Point mutations in a nanobody designed against a nidogen G2 beta-barrel domain

The starting design was a 115-residue nanobody (VHH) modelled against a nidogen G2 beta-barrel domain-containing protein from Gammaproteobacteria, on a site made mostly of loops. All structures and binding outcomes described here were computational predictions, and none was measured experimentally.

Target sequence, possibly one domain of the protein: MKQPLPEVFFDPNARMTENGYALTNGSIEDLARIGLTPEQAVGMAFTFNGGDDSAEGEEPVEIVFDGTVERHPKWGYLAISNSQGIYWRARQA

Starting nanobody sequence: QLQLVESGGGLVQAGGSMRLSCAASRNLGIYDVGWHRQAPGKQRELVAKIEGGETDYADSVKGRFTISRDNTKNTVYLQMNSLKVEDTAVYYCAAFLPLRGEDYWGQGTQVTVSS

Modelled complex:
């Protein structure tokens, strides 16, 4: 039975590369909640959750991607999306 | 889906300035965004784009045009200075979702530069 990946916040506004988002305070807090610093998270898999992205009158959805934390020489620690990229998921009440 | 609406176009004399705005129906942070233009009888061409942390410009507009965005207002701007008659075109706002290959386009706004 496959367990869901741990979820970590990402800021949709913090995109630095084609598929990479800078870790922000919310991301770092989520990692800390599961006992990780950004460095300790390097190479580990997560679901990165950017929160509610529902349009008016639509079903509630959240914006997400699956990926890893990696070091970038210019931008620091990034949440790097896998090749599937961003997807929208029905928000679980 | 994502809707884009351009505004700010019109008639301007050569040497003048104009600022275009592109209002998006949702946050643009995950998108590559840019401005394209199409003059009568010509193919649509890239003017300026923002891809992640990078900006790029067509050679014909470098030093005269500046693309920017304000993600808190879901808006992309094109500041156009030192306008020339050859800048006359319909200007389109565009957004592209990386890795998924989805493009979104506005309806365009006319910019006319008179001599």
């Amino acid at each position: 039975m496959k367990q869901p990946l741990p979820e970590v916040f990402f800021d949709p506004n913090a995109r630095m590369t084609e598929n990479g988002y800078a870790l922000t305070n919310g991301s770092i807090e989520d990692l800390a909640r599961i006992g990780l610093t950004p460095e300790q998270a390097v190479g580990m898999a997560f679901t990165f959750n950017g929160g509610d992205d529902s349009a008016e009158g639509e079903e509630p959805v959240e914006i997400v991607f699956d990926g890893t934390v990696e070091r970038h020489p210019k931008w620091g620690y990034l949440a790097i999306s896998n090749s599937q990229g961003i997807y929208w998921r029905a928000r679980q009440a | 889906q994502l809707q884009l609406v351009e505004s700010g176009g019109g008639l301007v004399q050569a040497g003048g300035s104009m600022r275009l705005s592109c209002a998006a129906s949702r946050n643009l942070g995950i998108y590559d965004v840019g401005w394209h233009r199409q003059a009568p009888g010509k193919q649509r061409e890239l003017v300026a784009k923002i891809e992640g942390g990078e900006t790029d410009y067509a050679d014909s507009v470098k030093g005269r045009f500046t693309i920017s965005r304000d993600n808190t207002k879901n808006t992309v701007y094109l500041q156009m200075n030192s306008l020339k008659v050859e800048d006359t075109a319909v200007y389109y706002c565009a957004a592209f979702l990386p890795l998924r290959g989805e493009d979104y386009w506005g309806q365009g706004t006319q910019v006319t530069v008179s001599s």

Residues were numbered sequentially along each chain, not by an antibody scheme. In the binder's CDR1 loop, Ile30 rested against target Pro12, Tyr21, Ile63, Ile86 and Trp88, and Arg26 formed salt bridges with target Asp53 and Glu58. Target Arg15 was held by a salt bridge from binder Asp32 and hydrogen bonds from the backbone of binder Gly29 and Tyr31, although the like charge of binder Arg69 lay close by. Binder Asn27 and Asn71 hydrogen-bonded to target Asn13. In CDR2, Gly53 shared a backbone hydrogen bond with target Met16. In CDR3, Leu97 lay on target Trp88, Leu99 lay on target Glu18, and Arg100 hydrogen-bonded to the backbone of target Ile86.

Each new design mutated the best binder so far, called the template.

Design 1. For Arg26 to Asn, predicted binding to the target was steady. The salt bridges with target Asp53 and Glu58 gave way to a hydrogen bond with target Asp53. Binder Ile30 also lost contact with target Ile63, and binder Asn71 lost its hydrogen bond to target Asn13. A positive charge at position 26 thus appeared dispensable, but the starting design remained the template.

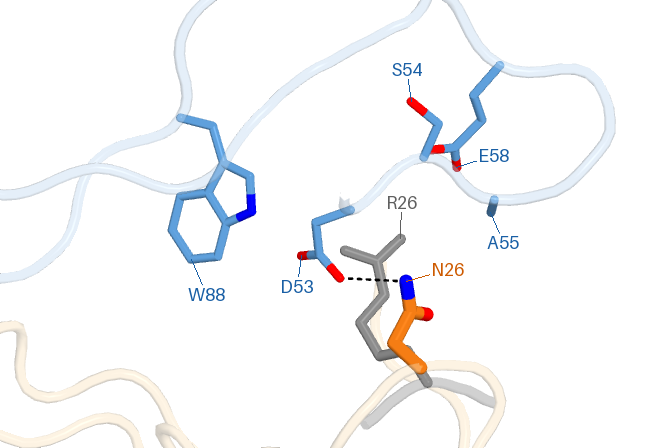
Arg26 to Asn, with the old side chain in gray, the new one in orange, and target residues including Asp53, Ala55 and Glu58 in blue. Dashes in these pictures mark polar contacts in a single prediction; the text counts only contacts that most of the models share.

Design 2. As far as predicted binding went, Asp32 to Trp was detrimental. It replaced the carboxylate paired with target Arg15 by a bulky, neutral ring, and the binder could no longer be placed reliably. Loss of the salt bridge, crowding or both may have been responsible.

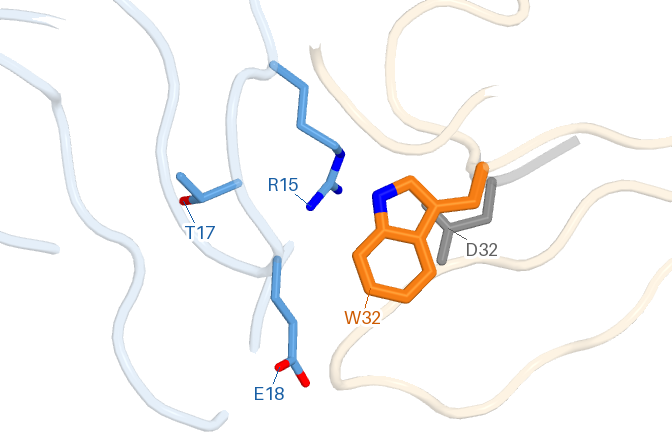
Asp32 to Trp, with target Arg15, Thr17 and Glu18.

Design 3. The prediction for Gly29 to Trp, Pro98 to Leu and Arg100 to Tyr together placed the design far below the template. Previously, Gly29 had bonded through its backbone to target Arg15, Pro98 had grazed target Arg15 and Glu18, and Arg100 had bonded to the backbone of target Ile86. No dependable arrangement of the complex emerged afterwards, and the loss could not be assigned to any one mutation.

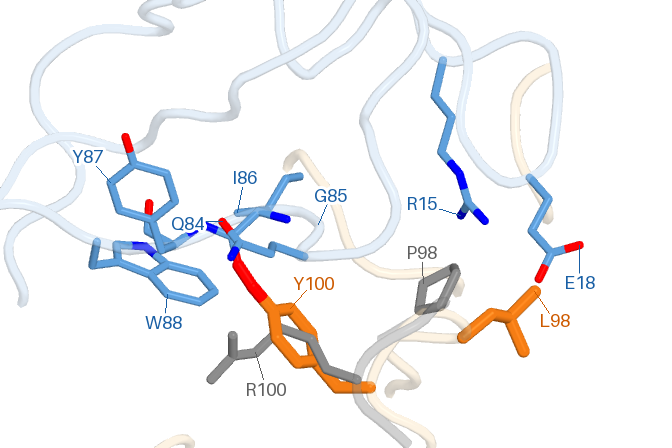
Arg100 to Tyr and Pro98 to Leu, with target residues including Arg15, Glu18 and Ile86.

Design 4. For Ile30 to Thr, computed binding was about unchanged, and the template was kept. The smaller threonine still touched target Pro12, Tyr21, Ile63 and Ile86, but not Trp88. The bond from binder Gly53 to target Met16 and the contact of binder Leu99 with target Glu18 also disappeared. Threonine shares isoleucine's beta-branched shape, which may have preserved the fit.

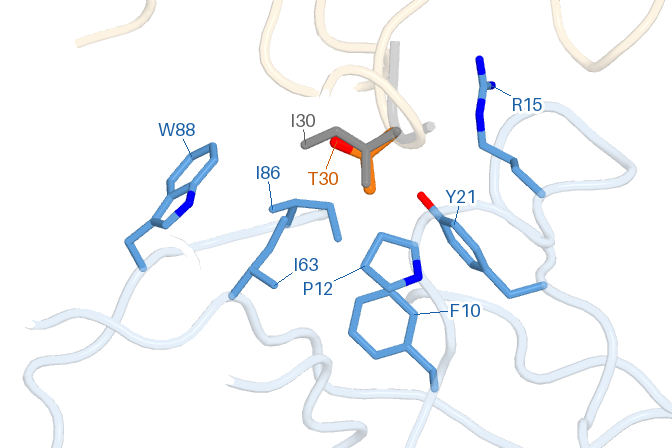
Ile30 to Thr, among target Pro12, Tyr21, Ile63, Ile86 and Trp88.

Design 5. In terms of modelled binding, Arg26 to Pro was severely detrimental. The salt bridges to target Asp53 and Glu58 were removed, and the binder's position became uncertain. Because asparagine had been tolerated here, the likelier cause was proline's restriction of the CDR1 backbone.

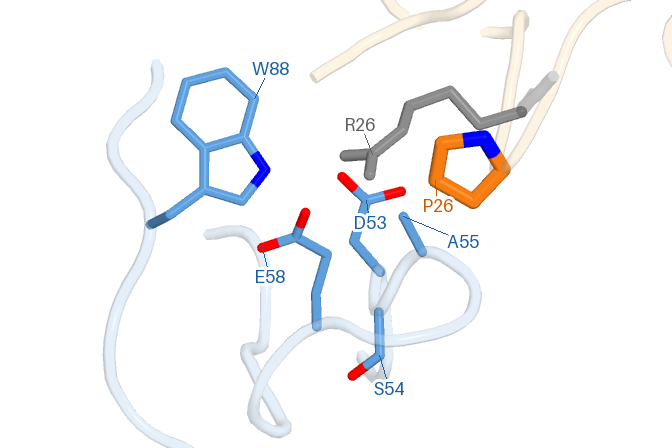
Arg26 to Pro, with target Asp53, Ala55 and Glu58.

Design 6. The prediction for Ile30 to Thr, Gly52 to Ala and Phe96 to Tyr put this design above the template. Thr30 made the same contacts as in design 4, with the same losses elsewhere. Gly52 had only brushed target Arg15 and Met16, whereas alanine, with its added methyl group, settled against target Thr17. Position 96 had no consistent target contact before or after. Ala52 was a plausible contributor, but no design isolated it. All three mutations were carried forward.

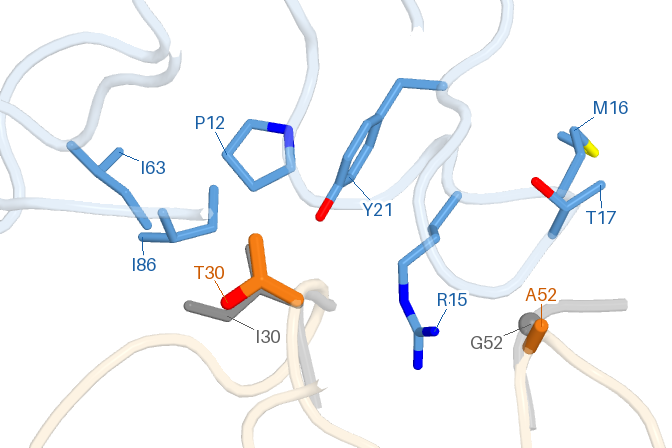
Ile30 to Thr and Gly52 to Ala, with target residues including Pro12, Met16, Thr17 and Tyr21.

Design 7. For Arg26 to Leu, predicted binding was higher. Arginine had lain against target Asp53 and paired with both it and target Glu58. Leucine instead contacted target Ala55, and the backbone of binder Gln1 gained a hydrogen bond to target Glu58. Salt bridges on loops often yield little because water competes for the charges, which may have made this exchange favorable. Leu26 entered the template.

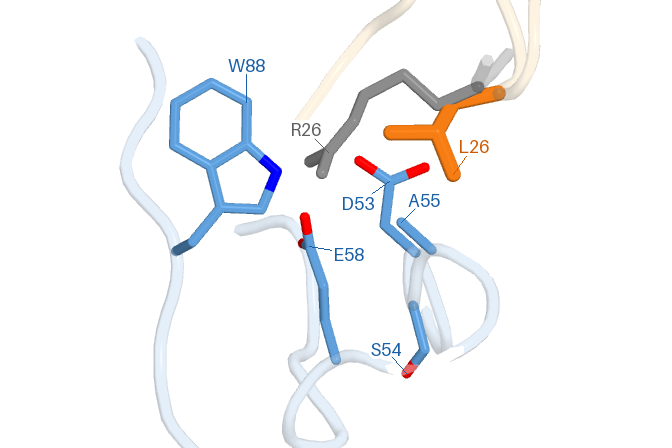
Arg26 to Leu, beside target Asp53, Ser54, Ala55 and Glu58.

Design 8. As far as computed binding went, Leu26 to Asn was neutral. The nonpolar contact with target Ala55 was replaced by hydrogen bonds to target Asp53, including its backbone. This target loop apparently accepted either kind of partner, and the template retained leucine.

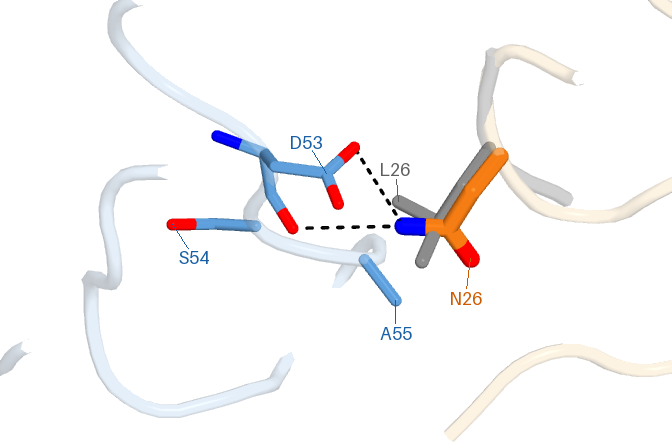
Leu26 to Asn, beside target Asp53, Ser54 and Ala55.

Design 9. Asn27 to Gly ranked below the template in predicted binding. The hydrogen bond to target Asn13 was lost, and glycine made no lasting contact in its place. The missing amide probably accounted for the decline, although a more flexible CDR1 could have contributed.

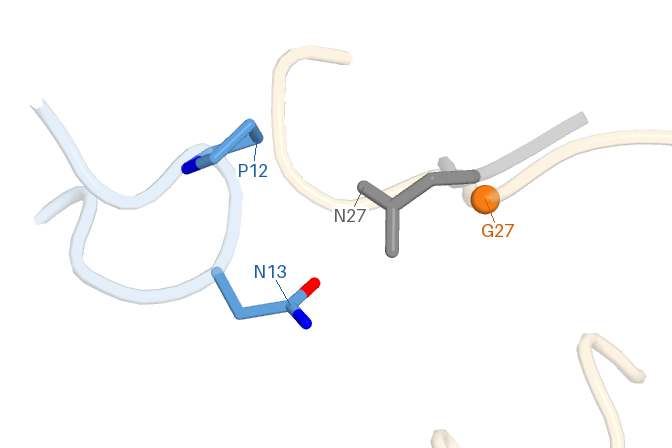
Asn27 to Gly, with target Pro12 and Asn13.

Design 10. For Gly53 to Val, modelled binding was higher. Glycine had no persistent target contact in this template, while valine lay against target Met16 and Trp75. Neighboring binder Ala52 also gained contacts with target Arg15 and Met16. The new side chain appeared to cover unused hydrophobic surface and seat CDR2 more closely, and it was carried forward.

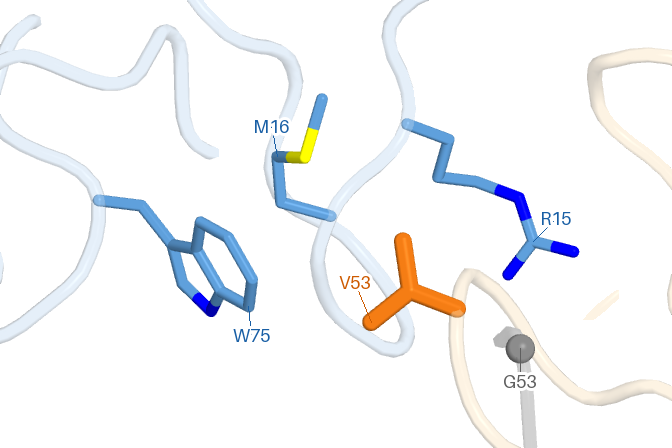
Gly53 to Val, with target Arg15, Met16 and Trp75.

Design 11. With respect to predicted binding, the reversion of Thr30 to Ile was detrimental. Isoleucine kept the contacts with target Pro12, Tyr21, Ile63 and Ile86 and regained target Trp88, so the contacts did not explain the decline. The two residues had been about equivalent in design 4, suggesting that the preference depended on the mutations adopted since.

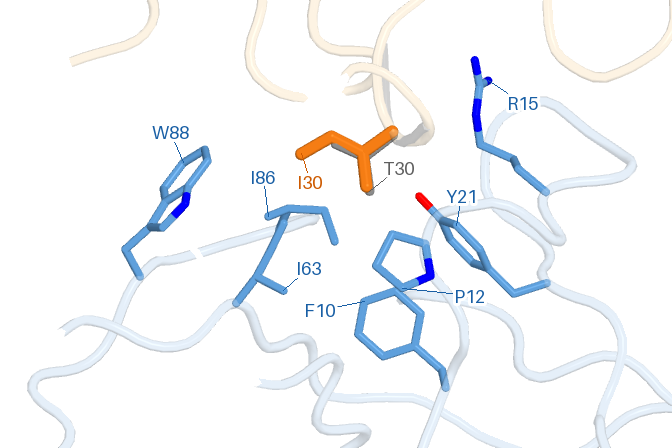
Thr30 to Ile, among target Pro12, Tyr21, Ile63, Ile86 and Trp88.

Design 12. The prediction for Thr30 to Ile, Ala52 to Gln and Leu99 to His placed the combination far below the template. Ile30 again reached target Trp88, and Gln52 added target Glu18 to the contacts alanine had made. His99 hydrogen-bonded to target Glu18, whereas leucine had rested on target Ser83 and Gly85. Binder Val53 lost target Met16, possibly displaced by its longer neighbor. Ile30 alone had cost less, so one or both of the other mutations probably added to the loss.

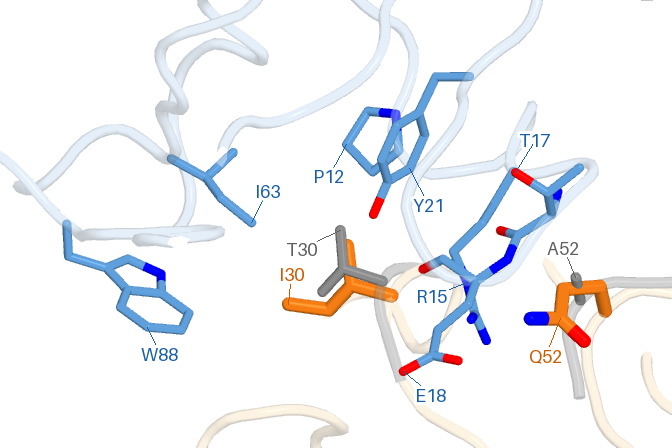
Thr30 to Ile and Ala52 to Gln, with target residues including Arg15, Thr17, Glu18 and Trp88.

Design 13. For Val53 to Leu, expected binding held steady. Leucine covered target Met16 and Trp75 as valine had, although binder Ala52 lost its contacts with target Arg15 and Met16. The patch seemed to accept either aliphatic residue without rewarding extra length, and valine stayed.

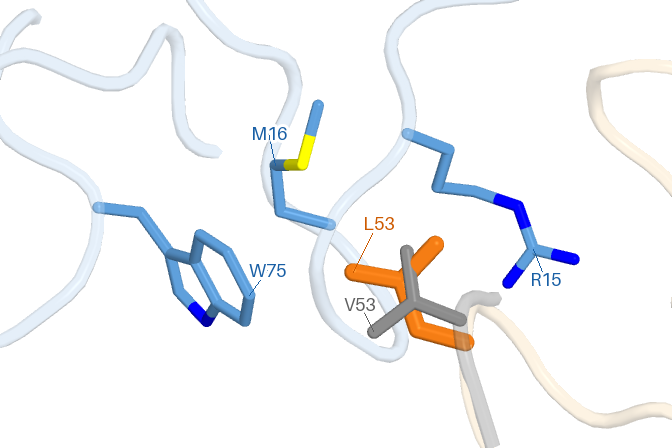
Val53 to Leu, with target Arg15, Met16 and Trp75.

Design 14. As far as predicted binding went, Thr30 to Leu was strongly detrimental. Leucine retained all of threonine's partners and also reached target Phe10, so no lost contact accounted for the result. Its greater size and lack of a beta branch may have fitted poorly between CDR1 and the target.

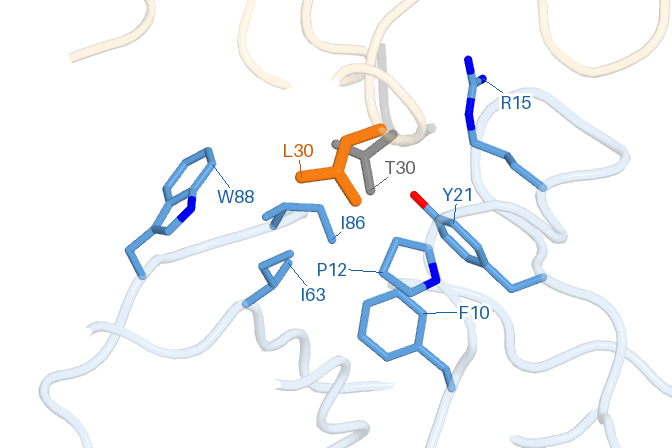
Thr30 to Leu, among target Phe10, Pro12, Tyr21, Ile63 and Ile86.

Design 15. Asp32 to Glu fell far below the template in computed binding. Glutamate kept the charge that had paired with target Arg15 and added only a methylene group, yet the complex could not be modelled with confidence. The salt bridge therefore seemed to depend on side-chain length, with charge alone being insufficient.

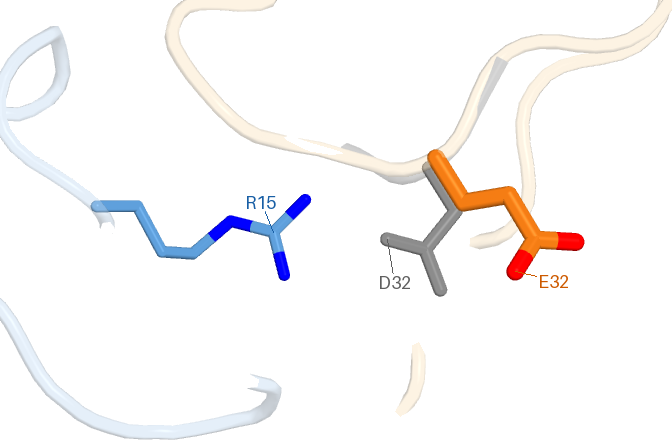
Asp32 to Glu, overlaid on the template's pose, with target Arg15.

Design 16. For Gly29 to Asp, predicted binding was much lower. The glycine backbone had hydrogen-bonded to target Arg15, and the mutant had no well-defined placement. This part of CDR1 may have lacked room for a charged side chain, or needed a conformation that glycine adopts most easily.

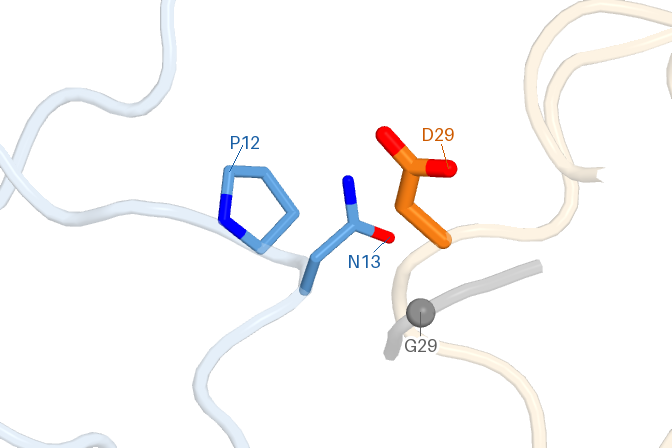
Gly29 to Asp, with target Pro12 and Asn13.

Design 17. In terms of modelled binding, Leu97 to Val was highly detrimental. Leucine had pressed against target Trp88, whereas valine made no stable target contact, and binder Leu99 also lost target Gly85. Valine was probably too short to reach the indole ring, despite being hydrophobic.

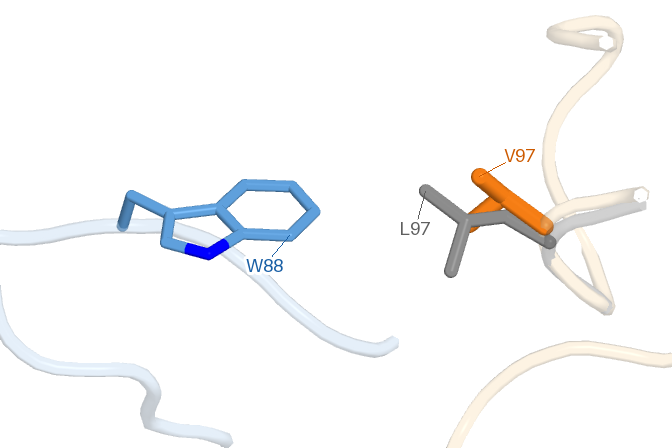
Leu97 to Val, with target Trp88.

Design 18. The prediction for Asp32 to Asn, Ala52 to Ser and Arg100 to Tyr put the design far below the template. The mutations removed the charge facing target Arg15, added a hydroxyl beside target Arg15, Met16 and Thr17, and replaced the arginine that had bonded to and lain along target Ile86. The resulting complex was too uncertain to interpret. Other substitutions at position 32 made Asn32 a suspect, but its effect was not isolated.

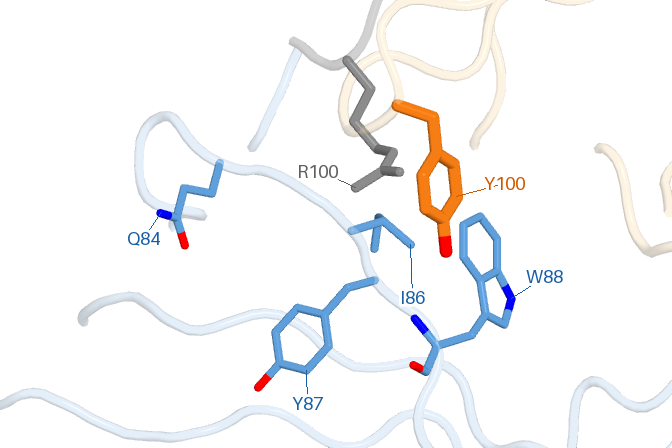
Arg100 to Tyr, overlaid on the template's pose, with target Gln84, Ile86, Tyr87 and Trp88.

Design 19. For Leu26 to Arg, Thr30 to Ile and Leu97 to Asp, computed binding was much lower. Position 26 traded target Ala55 for a salt bridge with target Glu58 and a hydrogen bond to the backbone of target Asp53. Ile30 reached target Trp88, but Asp97 lost that contact. Binder Gln1 lost its bond to target Glu58, and binder Leu99 gained target Asn19 while losing target Gly85. A carboxylate is a poor substitute for leucine against an aromatic ring, but earlier designs had also disfavored both reversions, so all three may have contributed.

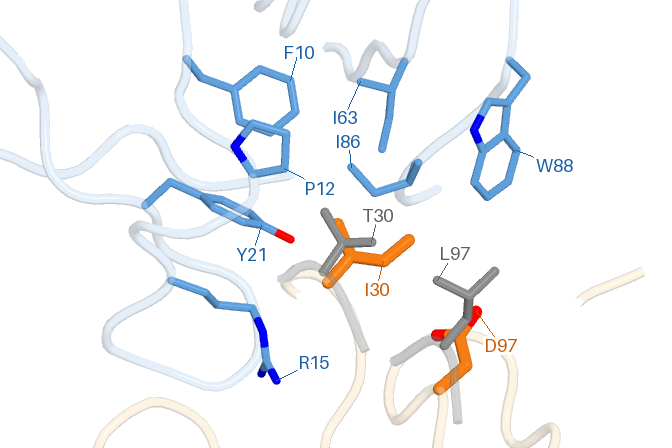
Thr30 to Ile and Leu97 to Asp, with target residues including Pro12, Tyr21, Ile86 and Trp88.

The best binder overall was design 10, which carried Arg26 to Leu, Ile30 to Thr, Gly52 to Ala, Gly53 to Val and Phe96 to Tyr. Its predicted binding was far better than that of the starting design, and its interface was modelled with confidence.

Final nanobody sequence: QLQLVESGGGLVQAGGSMRLSCAASLNLGTYDVGWHRQAPGKQRELVAKIEAVETDYADSVKGRFTISRDNTKNTVYLQMNSLKVEDTAVYYCAAYLPLRGEDYWGQGTQVTVSS

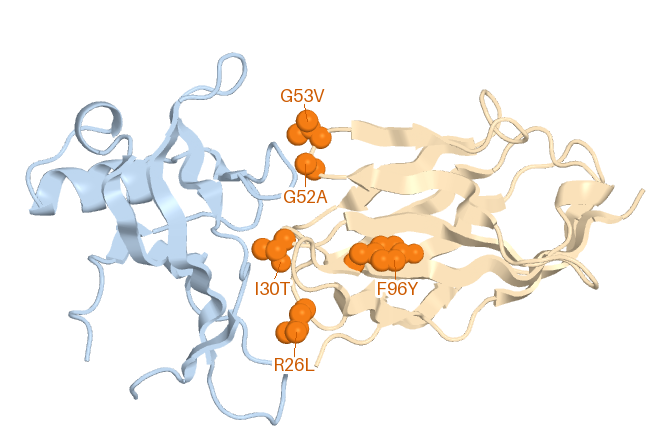
The whole final complex, with the target in pale blue, the binder in pale orange and the side chains that differ from the start as orange spheres.

Taken together, the predictions favored a binder that held target Arg15 precisely, through the short carboxylate of Asp32 and the backbone of Gly29 and Tyr31. They also favored keeping binder Asn27 as a hydrogen-bond partner for target Asn13, and binder Leu97 as a hydrophobic side chain long enough to reach target Trp88. Binder Arg100 remained on target Ile86, but it was only replaced alongside other mutations, so its own importance was unresolved, as was that of binder Tyr96.

Around these anchors, the predictions favored modest, uncharged side chains: threonine at position 30 against target Pro12, Tyr21, Ile63 and Ile86, valine or leucine at 53 against target Met16 and Trp75, and leucine or asparagine at 26 beside the target's acidic loop. Alanine at 52, against target Thr17, was supported only in combination. They disfavored proline at 26, glycine at 27, aspartate at 29, leucine at 30 (and isoleucine in the final background), a longer residue at 32 and a shorter one at 97. On this target, neither an added contact nor a chemically conservative substitution was a dependable guide to predicted binding.